Interviewer: The target is a P-II family nitrogen regulator from Flavobacteriaceae.

Target sequence: MIKIEAKIRKSKFKEVKRTLIKEGFESFNYHLTRCISKKSEKRFYRGVEFDTISSERIDFSIYINDKDVKNVLDIIVNTGTTGDADDSLIGVFKLTQAFMVKNSDGSDKLIEKI

Starting minibinder: DDNIEWALILPLSELKRKDLESIVPSYEKRENGELRPREITVPAKGMSALDIIMEAIRQIERQ

Predicted starting complex, target first:
């Protein structure tokens, strides 16, 4: 099983999310973060009001079967990037073992190996 | 982490360079559970970012 993590610009995440859901990947995690941008300076300013260029990013993660890695990466790379100067990280992690916890009708939590 | 067999972690900007072999940083789990960094060289000429990632995965899994 593979875990994929990526930091995706908030402005791009809407399309990434829509495409993932359309392709049947309906279970994933994300949260908003603020990142300090690299330097656009400054800082000292000569005229740029630097409210900080704080860039908003979505920290995204999903767990998928090995067969789906290419499809999900294609969506993230082609839909979730802005081109040059984008320093987003992507992580692809092969898991030794992973289990899905399911709540079934008052039974114990069912753990499935995926 | 204890549940990771291998990992690829890379900035997307490195994948957009199309002029040279890409060195893809990866991590490999040793038998004592420690992750050690390892670099994988992938021929990148004419390959998309996705192709580079998939080739790196393929090389790792062949081991």
């Amino acid at each position: 099983m593979i875990k994929i993590e990526a930091k995706i610009r908030k402005s791009k995440f809407k399309e990434v999310k829509r495409t993932l859901i359309k392709e049947g990947f309906e279970s994933f995690n994300y949260h908003l973060t603020r990142c300090i941008s690299k330097k656009s300076e400054k800082r000292f300013y000569r005229g740029v009001e630097f409210d900080t260029i704080s860039s908003e990013r979505i920290d995204f993660s999903i767990y998928i079967n090995d067969k789906d890695v290419k499809n999900v990466l294609d969506i993230i790379v082609n839909t979730g990037t802005t081109g040059d100067a984008d320093d987003s990280l992507i992580g692809v992690f092969k898991l030794t073992q992973a289990f899905m916890v399911k709540n079934s009708d008052g039974s114990d939590k069912l753990i499935e190996k995926i | 982490d204890d549940n990771i067999e291998w990992a690829l972690i890379l900035p997307l900007s490195e994948l957009k360079r199309k002029d040279l072999e890409s060195i893809v940083p990866s991590y490999e789990k040793r038998e004592n559970g420690e992750l050690r960094p390892r670099e994988i060289t992938v021929p990148a000429k004419g390959m998309s970012a996705l192709d580079i990632i998939m080739e790196a995965i393929r090389q790792i899994e062949r081991q």

Designer: All structures and binding outcomes here are computed from predicted complexes, not measured.

Interviewer: What does E61→F do in the binder's second helix?

Designer: It gives a predicted loss. E61 sits near the target's D66, so removing a like charge might seem helpful, yet with phenylalanine the binder has no reliable placement. The contacts don't explain why. The starting design remains the template, the best design so far.

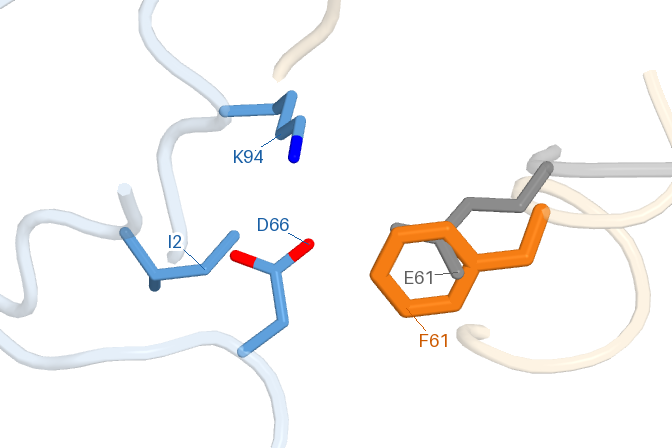
E61→F near target I2, D66 and K94, with the old side chain gray, the new one orange and target residues blue. Here and below, any dashes link polar atoms that lie close in one sampled model; the description keeps to bonds found in a majority of the models.

Interviewer: What about W6→Q, in the first strand?

Designer: The modelled interface deteriorates. W6 rests against target I2, V92 and K94, and its backbone hydrogen-bonds to K94. With glutamine, the pose becomes uncertain. A smaller, polar side chain probably cannot cover that largely nonpolar patch, so the template keeps tryptophan.

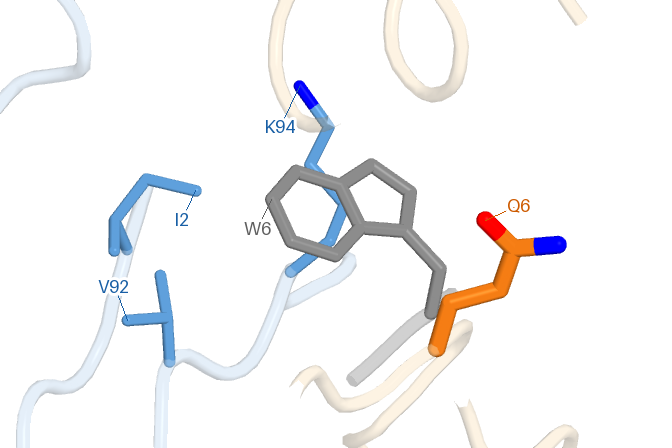
W6→Q with target I2, V92 and K94.

Interviewer: And K16→W, in the first helix?

Designer: The rank is essentially unchanged. Tryptophan lies against the target's G83 loop, as lysine does. Elsewhere, binder N3 gains a hydrogen bond to target T96, while binder L12 loses touch with target T81. The large ring seems to find nothing extra to grip, and K16 stays.

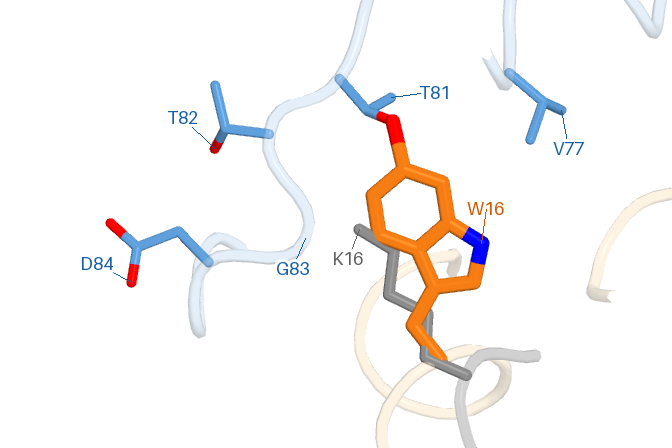
K16→W beside target V77 and T81 through D84.

Interviewer: How does L12→E fare in the same helix?

Designer: It ranks about level. Glutamate keeps leucine's packing against target T81 and S88 and the backbone hydrogen bond to S88, but gives up target I90. Binder N3 again gains a bond to T96. The site appears to tolerate charge, perhaps because the backbone bond survives. The template is unchanged.

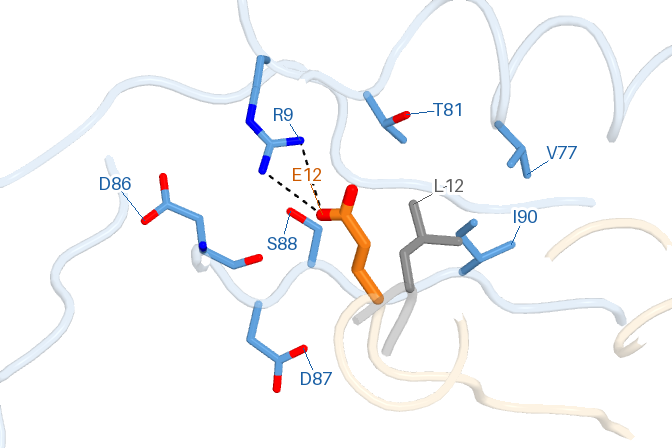
L12→E among target residues including T81, S88 and I90.

Interviewer: Back in the first strand, what happens with W6→V?

Designer: This variant is predicted to bind more weakly. No dependable pose replaces the one where tryptophan covers target I2, V92 and K94. Valine is hydrophobic and suits strands, so those qualities alone seem insufficient. Together with the glutamine result, this suggests that the ring's breadth matters. W6 stays.

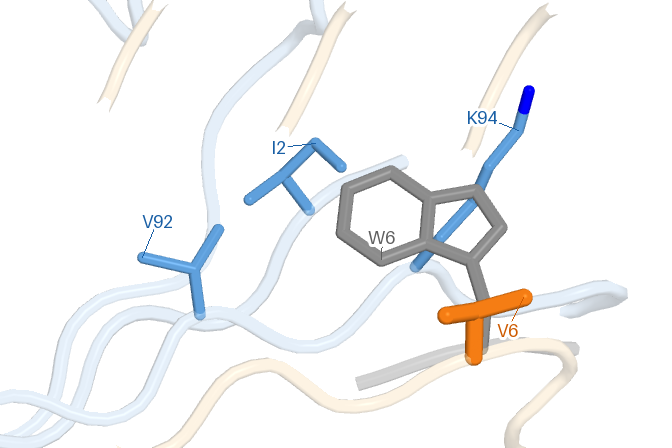
W6→V with target I2, V92 and K94.

Interviewer: What comes of N3→S, in the loop before that strand?

Designer: There is no appreciable predicted change. Both residues hydrogen-bond to target T96 through their backbone, which plausibly makes these small polar side chains interchangeable. The template retains N3.

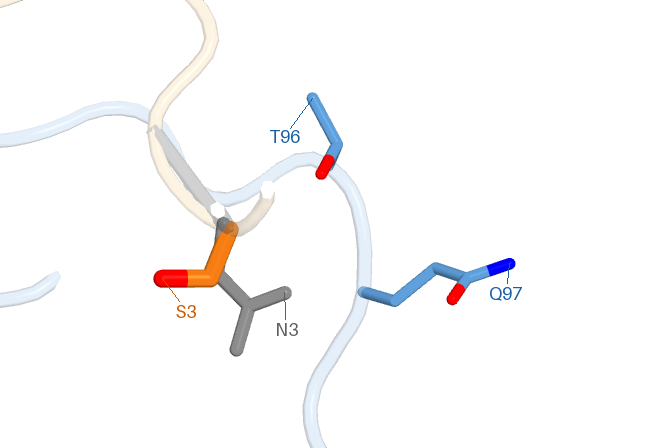
N3→S beside target T96 and Q97.

Interviewer: And M54→I, in the second helix?

Designer: The modelled interface holds steady. Isoleucine leans on target K70 just as methionine does, and binder N3 picks up a hydrogen bond to T96. Either side chain can presumably meet the nonpolar stem of that lysine. M54 stays.

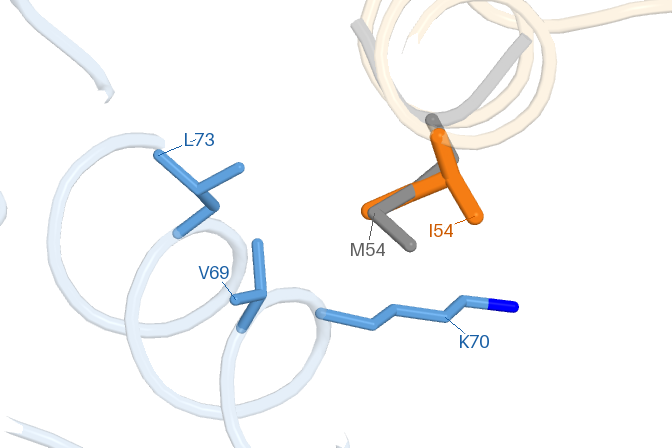
M54→I facing target V69, K70 and L73.

Interviewer: What does L10→V do in the first strand?

Designer: It brings a predicted gain. Valine keeps the backbone hydrogen bond to target I90 and adds packing against that residue, although binder L12 loses contact with target T81. The shorter, branched side chain may fit the paired strands better than leucine. This variant becomes the template.

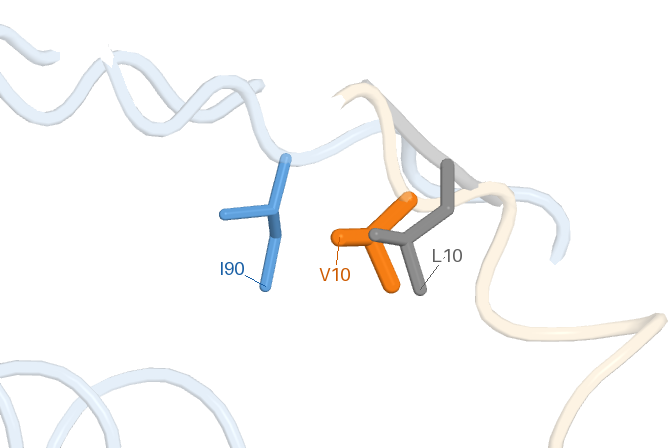
L10→V next to target I90.

Interviewer: How do I53→F and M54→W fare together in the second helix?

Designer: The variant ranks far lower. In the template, I53 only grazes target L73 and V77, while M54 rests on K70. With both rings present, the binder finds no convincing placement. They may crowd the target's helix, but neither can be blamed individually, and neither is kept.

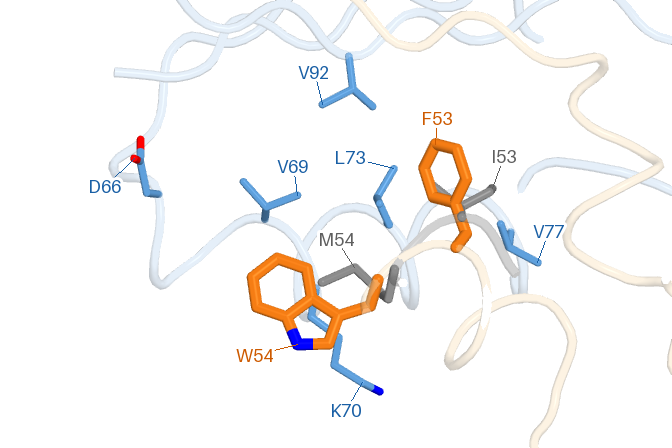
I53→F and M54→W opposite target residues including K70, L73 and V77.

Interviewer: What about L8→R, midway along the first strand?

Designer: That is a large predicted loss. L8 pairs with target V92 through a backbone hydrogen bond, and arginine leaves the pose unresolved. Losing that backbone bond is not an obvious result of a side-chain swap, but a long, charged group could be hard to accommodate there or could unsettle the binder's fold. Leucine stays.

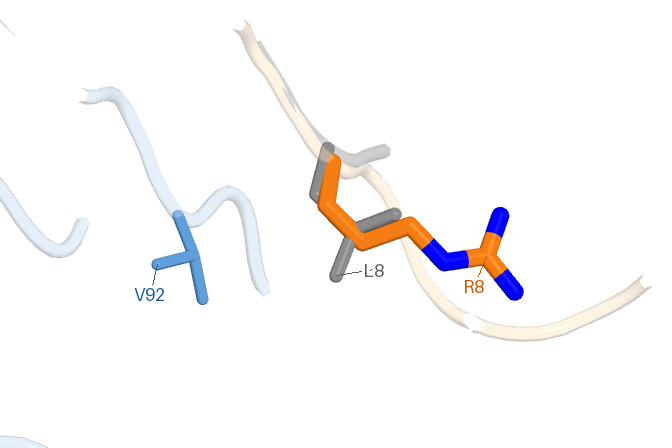
L8→R next to target V92.

Interviewer: What happens with V10→S in the strand and L50→V in the second helix?

Designer: The modelled interface improves. Serine keeps the backbone bond to target I90 but loses valine's packing. V50 retains leucine's contacts with target L73 and D74 and adds V77. Binder L12 now meets target V77 and T81, and binder I53 settles against L73. Smaller side chains may let the binder sit closer, though the credit cannot be divided. Both mutations enter the template.

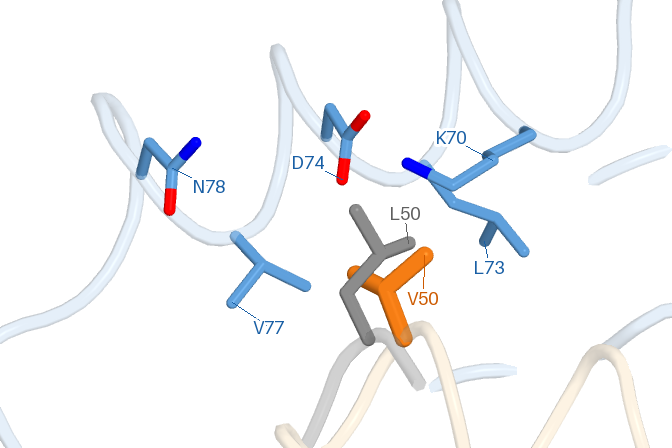
L50→V among target residues including L73, D74 and V77.

Interviewer: And P11→Q, at the end of the first strand, with K29→M in the second strand?

Designer: The ranking hardly moves. Proline's packing on target L89 gives way to glutamine touching target D87 and hydrogen-bonding to its backbone. K29 only brushes target T96, and methionine makes no lasting contact. Binder S13 also gains contact with target A85. These gains and losses may cancel, and neither mutation is carried forward.

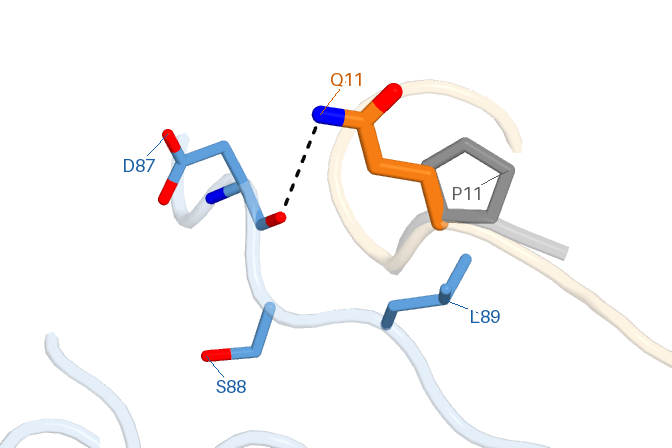
P11→Q beside target D87, S88 and L89.

Interviewer: What is the result of W6→F with V50→Y?

Designer: The variant is predicted to bind much more weakly. W6 covers target I2, V92 and K94, and V50 nestles against L73, D74 and V77, but the new pair yields no trustworthy pose. Phenylalanine may cover too little, tyrosine may need too much room, or both. The template stands.

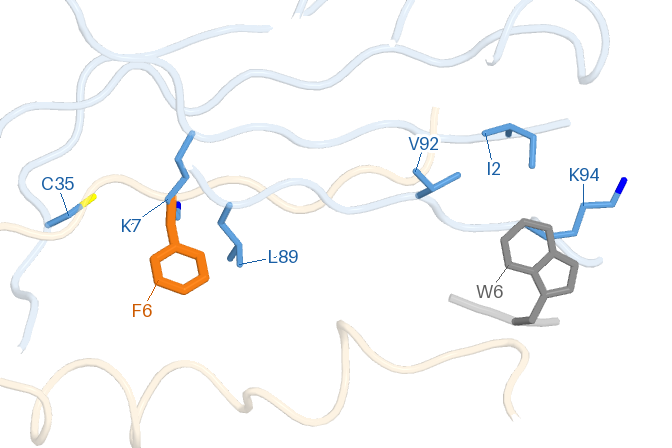
W6→F laid onto the earlier design's pose, near target residues including I2, V92 and K94.

Interviewer: How about S13→P and K16→F, both in the first helix?

Designer: They rank lower. S13 skims target D84, D86 and D87, whereas proline packs against D87. In this template K16 forms a salt bridge with target D84, which phenylalanine trades for contact with G83. Binder L12 also loses target T81. The missing charge pair could matter, but tryptophan at 16 is neutral in the starting design, so proline's constraint on the helix is another candidate. Both are dropped.

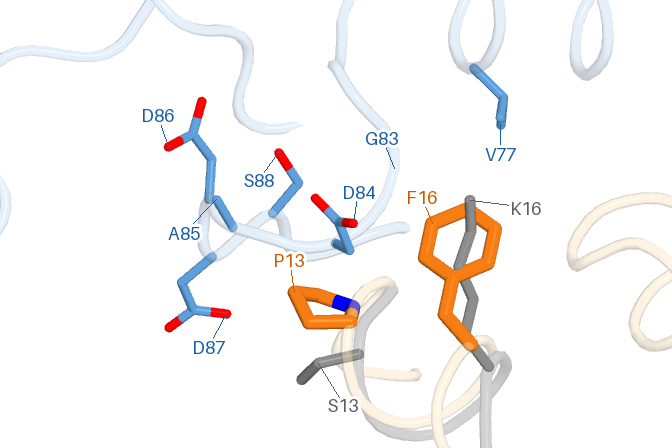
S13→P and K16→F near target residues including G83, D84 and D87.

Interviewer: What do P11→T and V50→H give?

Designer: The modelled interface deteriorates sharply. The template has P11 on target L89 and V50 on L73, D74 and V77, while this variant has no well-defined pose. As with tyrosine, a ring at 50 may be too bulky, but each comes with another mutation, so that remains an inference. Neither mutation is kept.

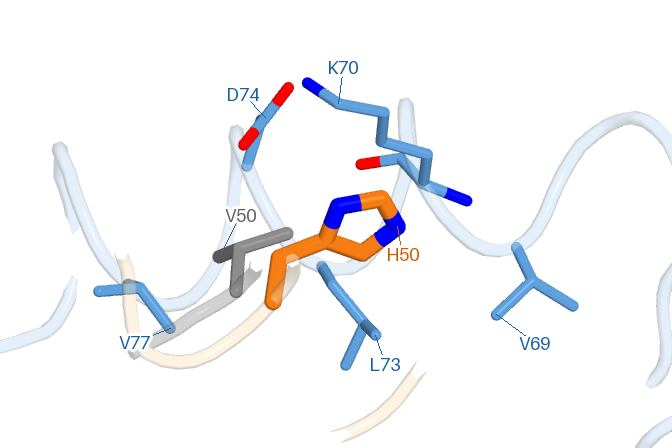
V50→H laid onto the earlier design's pose, facing target residues including L73, D74 and V77.

Interviewer: And E28→L, in the second strand?

Designer: It produces a large predicted gain and becomes the template. Neither glutamate nor leucine makes steady contact with the target. The differences appear elsewhere: binder L12 gains packing on target S88, and binder K16 gains a hydrogen bond to target T81. Leucine might stabilize the binder's own fold, but the contacts don't account for a gain this size.

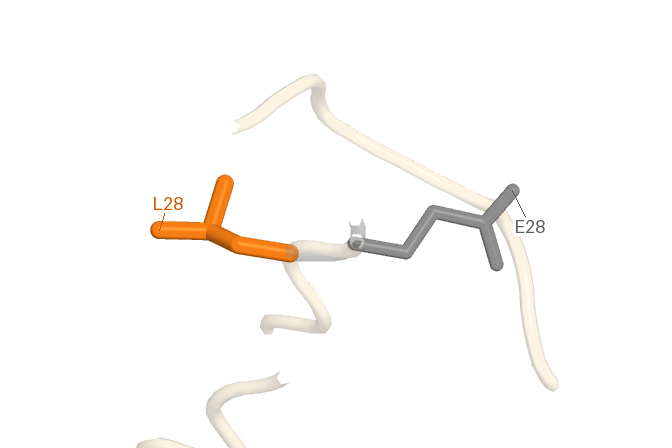
E28→L, with no target residue close enough to be drawn.

Interviewer: Which design ranks highest overall?

Designer: The one carrying L10→S, by way of valine, together with E28→L and L50→V. It ranks far higher than the start, and its interface is confidently predicted.

Its sequence is: DDNIEWALISPLSELKRKDLESIVPSYLKRENGELRPREITVPAKGMSAVDIIMEAIRQIERQ

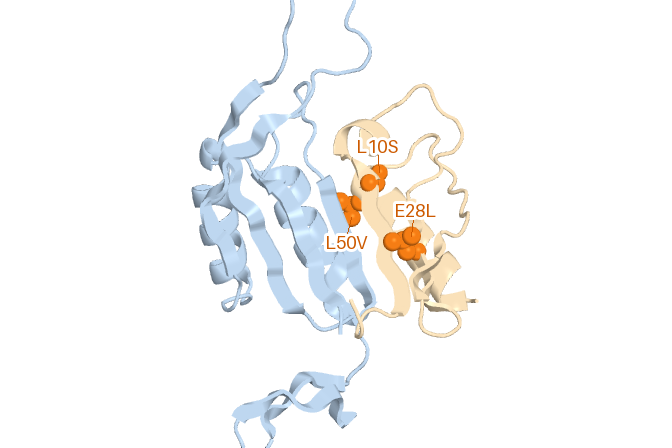
The whole final complex, with the target pale blue, the binder pale orange and side chains that differ from the start as orange spheres.

Interviewer: What does this target want from a binder?

Designer: The predictions favor a strand that pairs with the target's own. Binder N3, E5, W6, L8, S10 and L12 make backbone hydrogen bonds along the target stretch from S88 to T96. Nonpolar I4, A7 and I9 gather on target F93, and P11 rests on L89. Position 6 is best served by tryptophan, spanning target I2, V92 and K94, position 8 by leucine rather than arginine, and position 10 by something small.

They also favor moderately sized hydrophobic residues against the target's helix: V50 on L73, D74 and V77, I53 on L73, and M54 on V69 and K70. Positions 3, 12 and 16 are more forgiving, though L12 and K16 both reach target T81 in the final model. Away from the interface, leucine is preferred to glutamate at 28.

The predictions argue against shrinking W6, putting a positive charge at 8 or replacing E61 with phenylalanine. Rings at 50, 53 and 54 and proline at 13 also look risky, though that evidence comes only from paired mutations.